A phenylalanine on one of the target's helices, together with a nearby leucine and proline, offered a hydrophobic resting place for a tryptophan of the starting nanobody. The target was the putative cellobiose-specific transporter phosphotransferase IIB component from Sodalis.

Target sequence: MTKILICCISGTTATMLAKKINKLARDQNRDIITSATGQDNFAIAAPLYDAFLIGPHITYKLNYFSSLIPDHKPIKVINGSDYITMNAEKILNDFIAGQTPVS

Starting nanobody: QVQLQESGGGLVQAGGSLRLSCATSTHLSDNYNVAWFRQAPGKEREFVAVLVFSSGGTDYANSVKNRFTISRDNAKNTVYLQMNSLKPEDTAVYYCAAGNSWYGNVRPGRYANWGQGTQVTVSS

Predicted starting complex, target first:
Amino acid sequence: MTKILICCISGTTATMLAKKINKLARDQNRDIITSATGQDNFAIAAPLYDAFLIGPHITYKLNYFSSLIPDHKPIKVINGSDYITMNAEKILNDFIAGQTPVS
Amino acid sequence: QVQLQESGGGLVQAGGSLRLSCATSTHLSDNYNVAWFRQAPGKEREFVAVLVFSSGGTDYANSVKNRFTISRDNAKNTVYLQMNSLKPEDTAVYYCAAGNSWYGNVRPGRYANWGQGTQVTVSS
Repeated sequence: MTKILICCISGTTATMLAKKINKLARDQNRDIITSATGQDNFAIAAPLYDAFLIGPHITYKLNYFSSLIPDHKPIKVINGSDYITMNAEKILNDFIAGQTPVS
Repeated sequence: QVQLQESGGGLVQAGGSLRLSCATSTHLSDNYNVAWFRQAPGKEREFVAVLVFSSGGTDYANSVKNRFTISRDNAKNTVYLQMNSLKPEDTAVYYCAAGNSWYGNVRPGRYANWGQGTQVTVSS
């Protein structure tokens, strides 16, 4: 149901994080699928996804990435500590808690 | 409900500097972004800068890059906009806004909490 794209510099760390999040989502019976990409492929990949997580080291590209997605789709920079420790549980829980209906 | 109050606006000559402050009524967690927008007469409100609380990172509109700096003093619950090398084109009412980190980006409609604005006027 919900397709999440994680973007980091090259995609390597984001791939490992996406795998951890997908395992948690399956274990919790959540309809969430997470994929990863590097920053050079974001524009091509973005149309396929519903929500976006950005690695903290590329925060300065937030305006650019936001311009490539519809206004209603959420995009957030991952907390630096959570990213470094690959705290998939915290990241997934923040996503779930942060979903807010428009209106 | 977060309340925001801007200060520090005024009249300055081109090439000059000003520092705007945005005081928040409470400490803002990593679930917030704080941004500055500006509105010149007869124009739409436009994005200036954003501070992303979750990473501490920043981003800027192309028109202000390398001249403006957004920063935060956590102890004072205050976000600043340092404006250097000011141009007459920077003349506007400047607004700070706080929004959910999932939606708070460059678009004003994504921000739920706004200050009242402070006037910046740059004379040549």

All structures, and all verdicts on whether a swap strengthened, weakened or maintained binding, were computed rather than measured. Numbering runs sequentially along each chain, not by an antibody scheme. Each candidate was built from and compared with the best design so far, called the reference.

Swapping Ser101 to Ala, in the binder's CDR3 loop, was predicted to be tolerated, with essentially no change in rank. Both side chains lay against target Lys76, which suggests that the hydroxyl added little in this setting. The starting design remained the reference.

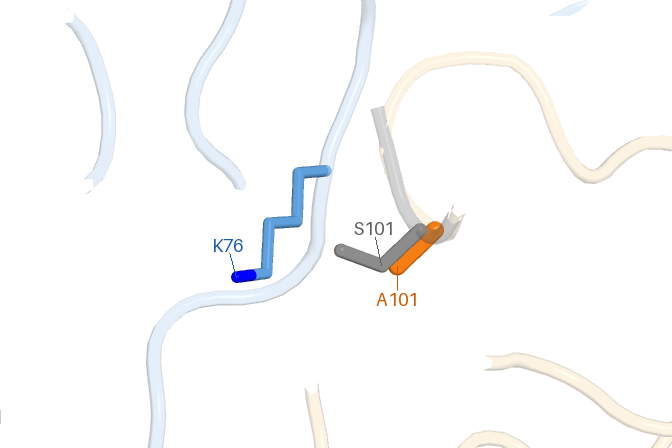
Ser101 to Ala beside target Lys76, with the old side chain in gray, the new one in orange and the target in blue. Only one of the repeated predictions is pictured each time, with dashes for its possible hydrogen bonds; the text goes by what most predictions agree on, which may be fewer bonds.

Gly57 to Glu, in CDR2, ranked far worse. The glycine had only grazed target Thr59, and with glutamate no reliable bound arrangement emerged. There may have been no room for a side chain, or the loop may have needed glycine's backbone freedom.

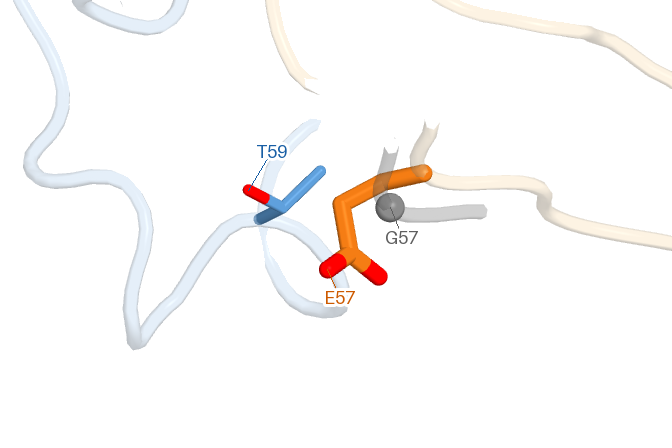
Gly57 to Glu near target Thr59.

The CDR3 swap Arg107 to Ser was expected to hurt. Arginine had rested against target Asp71 and formed a salt bridge with it, whereas the short, neutral serine made no lasting contact. A new backbone hydrogen bond from binder Ser54 to target Asn79 apparently could not replace the charge pair.

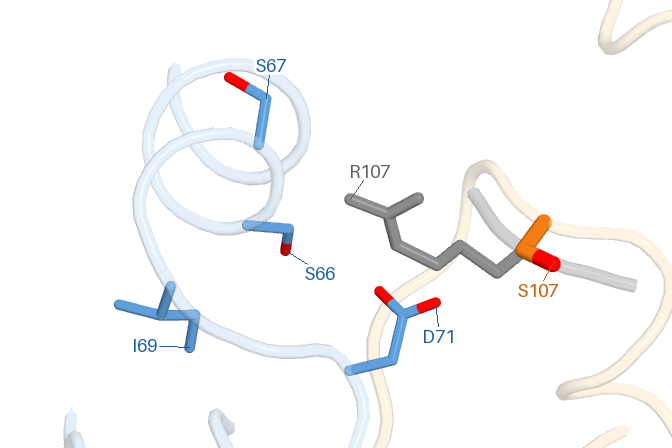
Arg107 to Ser, with target Ser66, Ser67, Ile69 and Asp71.

Further along CDR3, Arg110 to Val ranked worse. This arginine had hydrogen-bonded to the backbone of target Asp71 and leaned on His72. Valine did neither, and although binder Asp59 gained a hydrogen bond to target Asn63, this target loop seemed to favor a long hydrogen-bond donor.

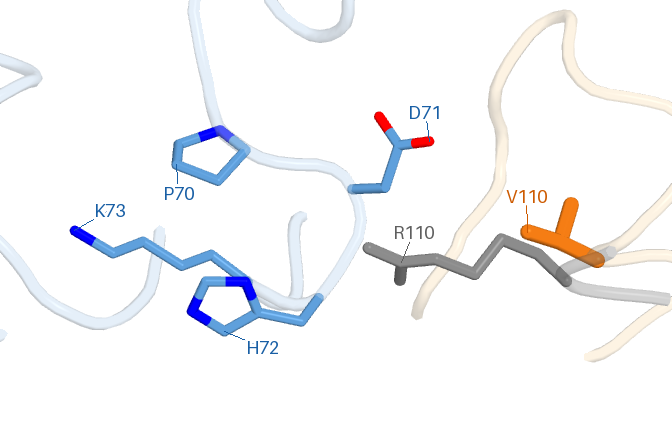
Arg110 to Val by the target stretch from Pro70 to Lys73.

A candidate combining Asn31 to Asp in CDR1, Thr58 to Ser in CDR2 and Tyr103 to Asn in CDR3 ranked better and became the reference. Position 31 gave up a faint touch on target Lys76, position 58 still brushed Thr59 and Tyr60, and position 103 lost its packing against Pro74. Binder Trp102 also lost a backbone hydrogen bond with target Ile75. These losses do not explain the improvement, and no single swap can take the credit.

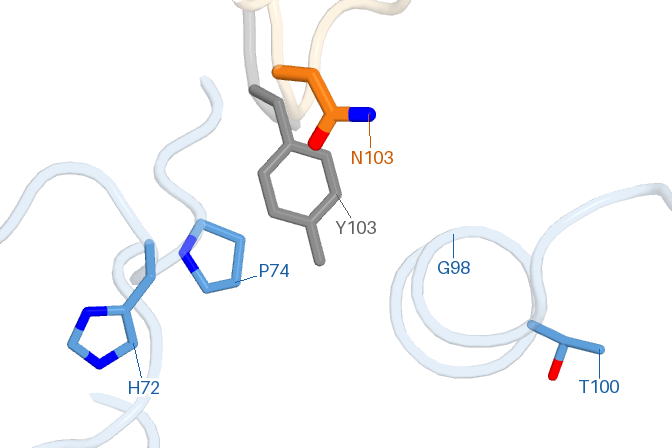
Tyr103 to Asn, with target His72, Pro74, Gly98 and Thr100.

Val106 to Thr, in CDR3, was predicted to be advantageous and was carried forward. Threonine has nearly the shape of valine, with a hydroxyl replacing one methyl. It kept the packing against target Asn63 and added a hydrogen bond to it, probably a better match for that polar amide. Binder Arg110 also gained a hydrogen bond to the backbone of target His72.

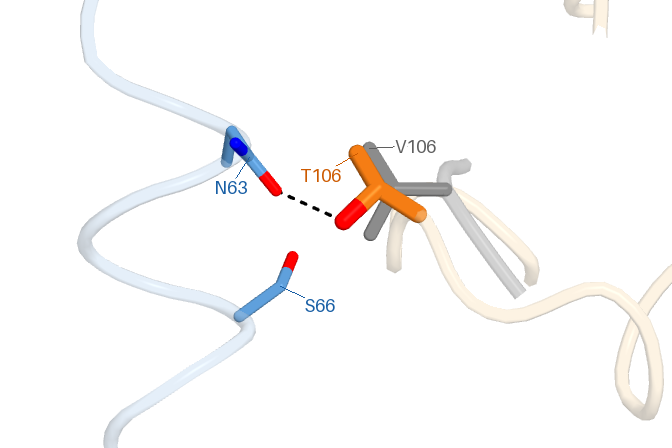
Val106 to Thr beside target Asn63 and Ser66.

With Gly57 to Leu, the design ranked far worse. Leucine pressed against target Thr59, which glycine had hardly reached, and binder Trp102 gained packing on target Ile75. The added contact does not account for the drop, which may instead reflect strain in CDR2.

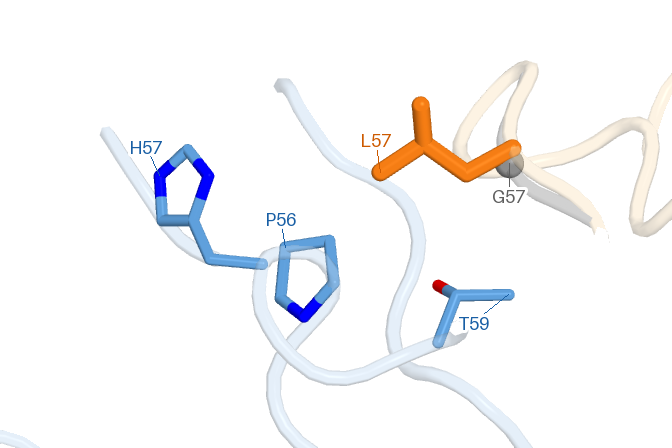
Gly57 to Leu, with target Pro56, His57 and Thr59.

Together, Asp59 to Val in CDR2 and Asn103 to Ile and Gly104 to Trp in CDR3 were predicted to be severely damaging. In the reference, Asp59 lay against target Tyr60 and Lys61 and hydrogen-bonded to the backbone of Leu62 and Asn63. Binder Asn103 had no stable partner, and Gly104 skimmed target Leu62. The candidate could not be placed with confidence. Valine cannot make aspartate's side-chain hydrogen bonds, but either CDR3 swap could also have been responsible.

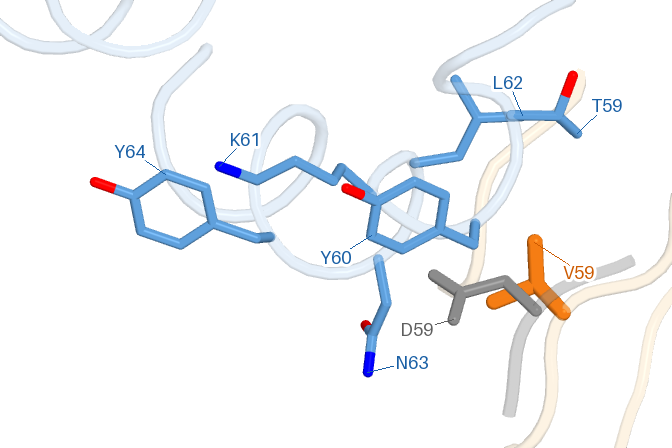
Asp59 to Val along target Thr59 through Tyr64.

Three CDR2 swaps, Ser54 to Gly, Ser55 to Arg and Asp59 to Trp, ranked far worse as a set. Ser54 had hydrogen-bonded to the backbone of target Val77 and Gly80, while Ser55 had sat against Pro56 and hydrogen-bonded to Thr59. No dependable complex was found, perhaps because bulky residues replaced small polar ones at both 55 and 59.

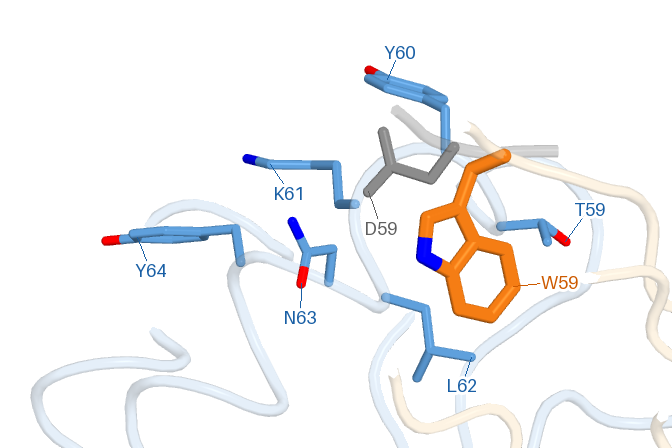
Asp59 to Trp along target Thr59 through Tyr64.

Ser54 to Tyr, Ser58 to Asp and Asp59 to Gly were jointly expected to hurt a great deal. The candidate put a ring where serine had met the target backbone, placed a charge near target Thr59 and Tyr60, and removed the carboxylate at 59. Its binding mode was too uncertain to interpret, so these effects could not be separated.

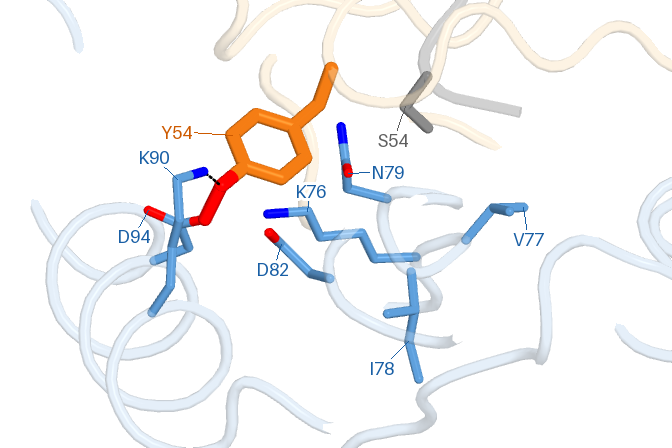
Ser54 to Tyr, with target Lys76 through Asn79, Asp82, Lys90 and Asp94.

Gly57 to Gln was predicted to be highly damaging. Like leucine, glutamine turned a glancing contact with target Thr59 into packing. Charged, hydrophobic and neutral polar replacements had now all fared badly, pointing to a need for glycine's small size or flexibility.

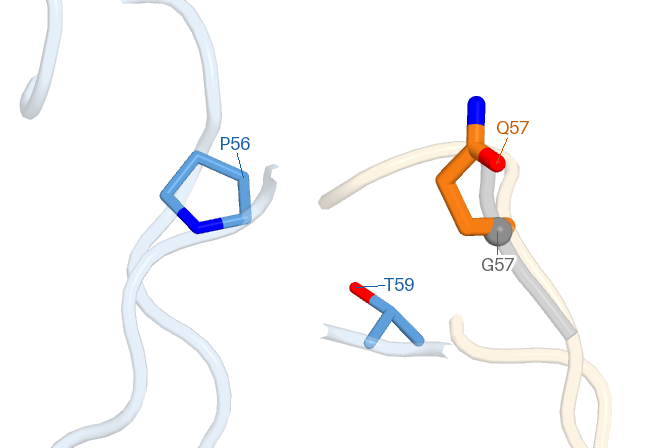
Gly57 to Gln beside target Pro56 and Thr59.

In CDR3, Gly104 to Arg ranked far worse. Where glycine had just brushed target Leu62, arginine packed against Ser66 and Ile69, hydrogen-bonded to their backbones and those of Pro70 and Asp71, and formed a salt bridge with Asp71. Other contacts shifted both ways: binder Asp30 gained a hydrogen bond to target Asn79, for example, while binder Ser101 lost one to target Lys76 and binder Asp59 came off target Lys61. The contacts alone do not explain so large a drop, though fitting the arginine may have disturbed the wider interface.

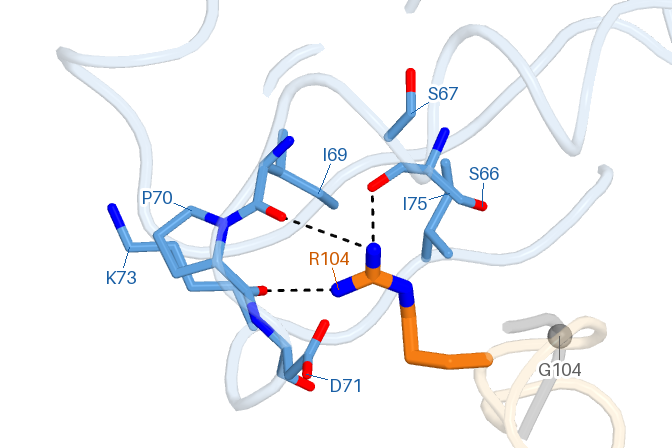
Gly104 to Arg, with the old binder laid onto the new pose, near target Ser66, Ile69, Pro70 and Asp71.

On its own, Ser54 to Gly was expected to help, and this candidate became the reference. Glycine kept the backbone-to-backbone hydrogen bond with target Gly80 but gave up the bond to Val77 and the packing on Asn79. Binder Ser101 also stopped packing against target Lys76. The gain was not evident from the contacts, though glycine may have let CDR2 settle more comfortably. The same swap had appeared in a poorly ranked trio, showing how a combination can hide a useful change.

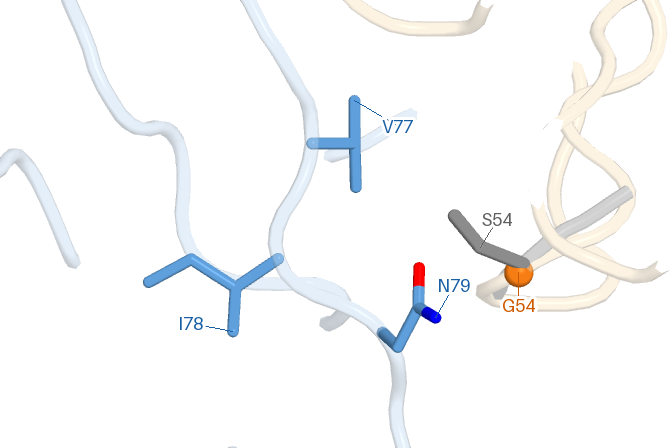
Ser54 to Gly beside target Val77, Ile78 and Asn79.

The candidate carrying Asn103 to Val ranked worse. Neither residue held a persistent contact with the target, so the interface offered no direct explanation. A branched, hydrophobic side chain may have suited the shape or solvation of CDR3 less well.

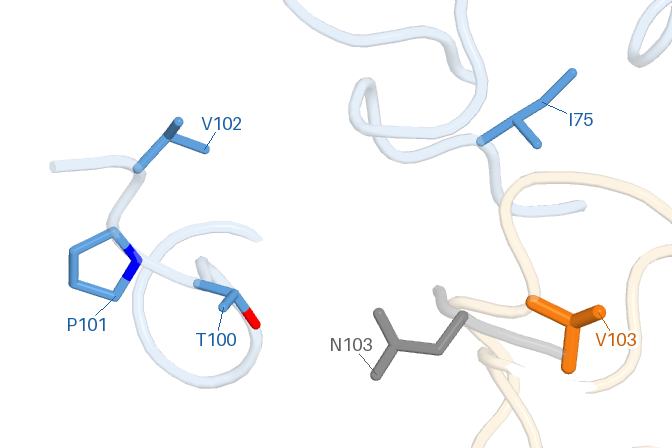
Asn103 to Val, with target Ile75, Thr100, Pro101 and Val102.

Val52 to Ile, in CDR2, was predicted to be damaging. Isoleucine retained valine's packing on target Thr59 and Val77 and also reached Leu62. Binder Ser101 regained packing on target Lys76, and binder Thr106 added a hydrogen bond to target Ser66. These gains leave the result unexplained, unless the extra carbon crowded an already snug fit.

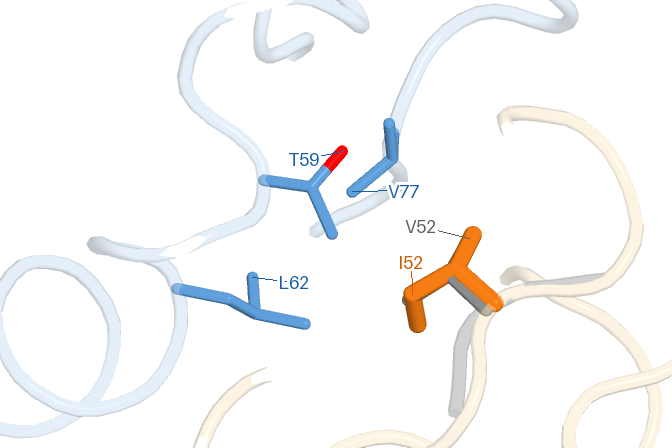
Val52 to Ile among target Thr59, Leu62 and Val77.

Changing Ser55 to His was expected to hurt. Serine's hydrogen bond to target Thr59 and its packing on Pro56 gave way to slight touches on Pro56 and Gly80. New hydrogen bonds from the binder's Gly56 backbone to target Thr59, and from binder Trp102 to the target's Asp94 backbone, apparently did not compensate. The small hydroxyl seemed to fit here better than a ring.

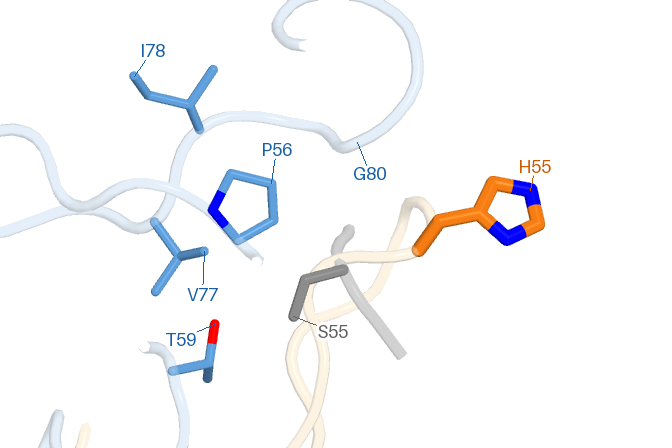
Ser55 to His, with target Pro56, Thr59, Val77, Ile78 and Gly80.

Asp30 to Tyr in CDR1, made alongside Gly57 to Thr and Asp59 to Tyr in CDR2, ranked far worse. Asp30 had only lightly touched target Asn79, but the other swaps removed the sensitive glycine and the aspartate bonded to the backbone of target Leu62 and Asn63. No trustworthy placement emerged, and the CDR2 swaps were plausible but unproven causes.

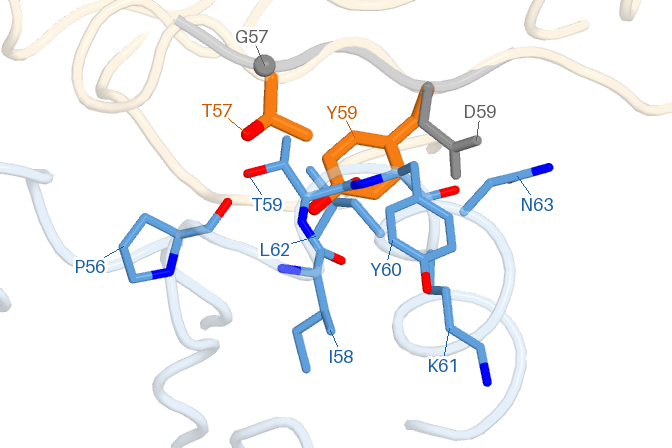
Asp59 to Tyr and Gly57 to Thr, with the variant laid onto the earlier design's pose, near target Pro56 and Ile58 through Asn63.

The best design overall carried Asn31 to Asp, Ser54 to Gly, Thr58 to Ser, Tyr103 to Asn and Val106 to Thr. It ranked far better than the start, and its interface was predicted with confidence.

Final nanobody: QVQLQESGGGLVQAGGSLRLSCATSTHLSDDYNVAWFRQAPGKEREFVAVLVFGSGGSDYANSVKNRFTISRDNAKNTVYLQMNSLKPEDTAVYYCAAGNSWNGNTRPGRYANWGQGTQVTVSS

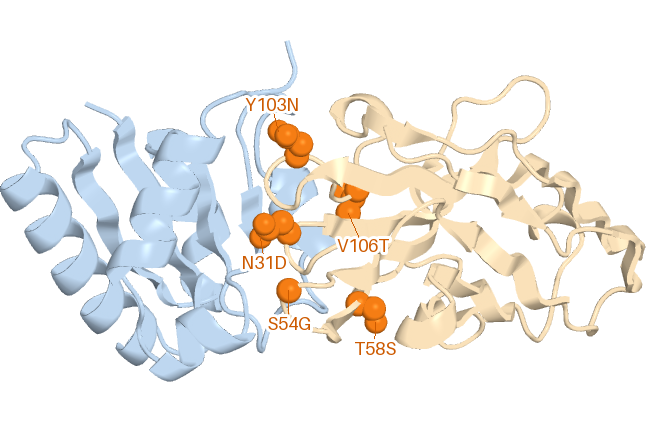
The whole final complex, with the target in pale blue, the binder in pale orange and side chains that differ from the start as orange spheres.

Against this target, the predictions favored a CDR3 with long, positive side chains at 107 and 110, facing target Asp71, and a threonine at 106 that both packed against and hydrogen-bonded to target Asn63. Binder Trp102 lay against target Leu53, Pro74, Ile75, Lys76 and Phe95 and hydrogen-bonded to Ile75 and Asp94. Binder Asn105 met target Leu62 and Ile75, and framework Phe47 met Asn63, although none of these three binder residues was varied. Position 101 accepted serine or alanine, and 103 preferred asparagine to valine.

In CDR2, the predictions favored compact residues: valine at 52, glycine at 54 and 57, and serine at 55. Asp59 looked worth keeping for its hydrogen bonds to the target backbone, though it was only ever replaced in combinations. The swaps to avoid were those that added a side chain at 57, added bulk at 52, 55 or 104, or removed either arginine, even when the model showed new contacts in return.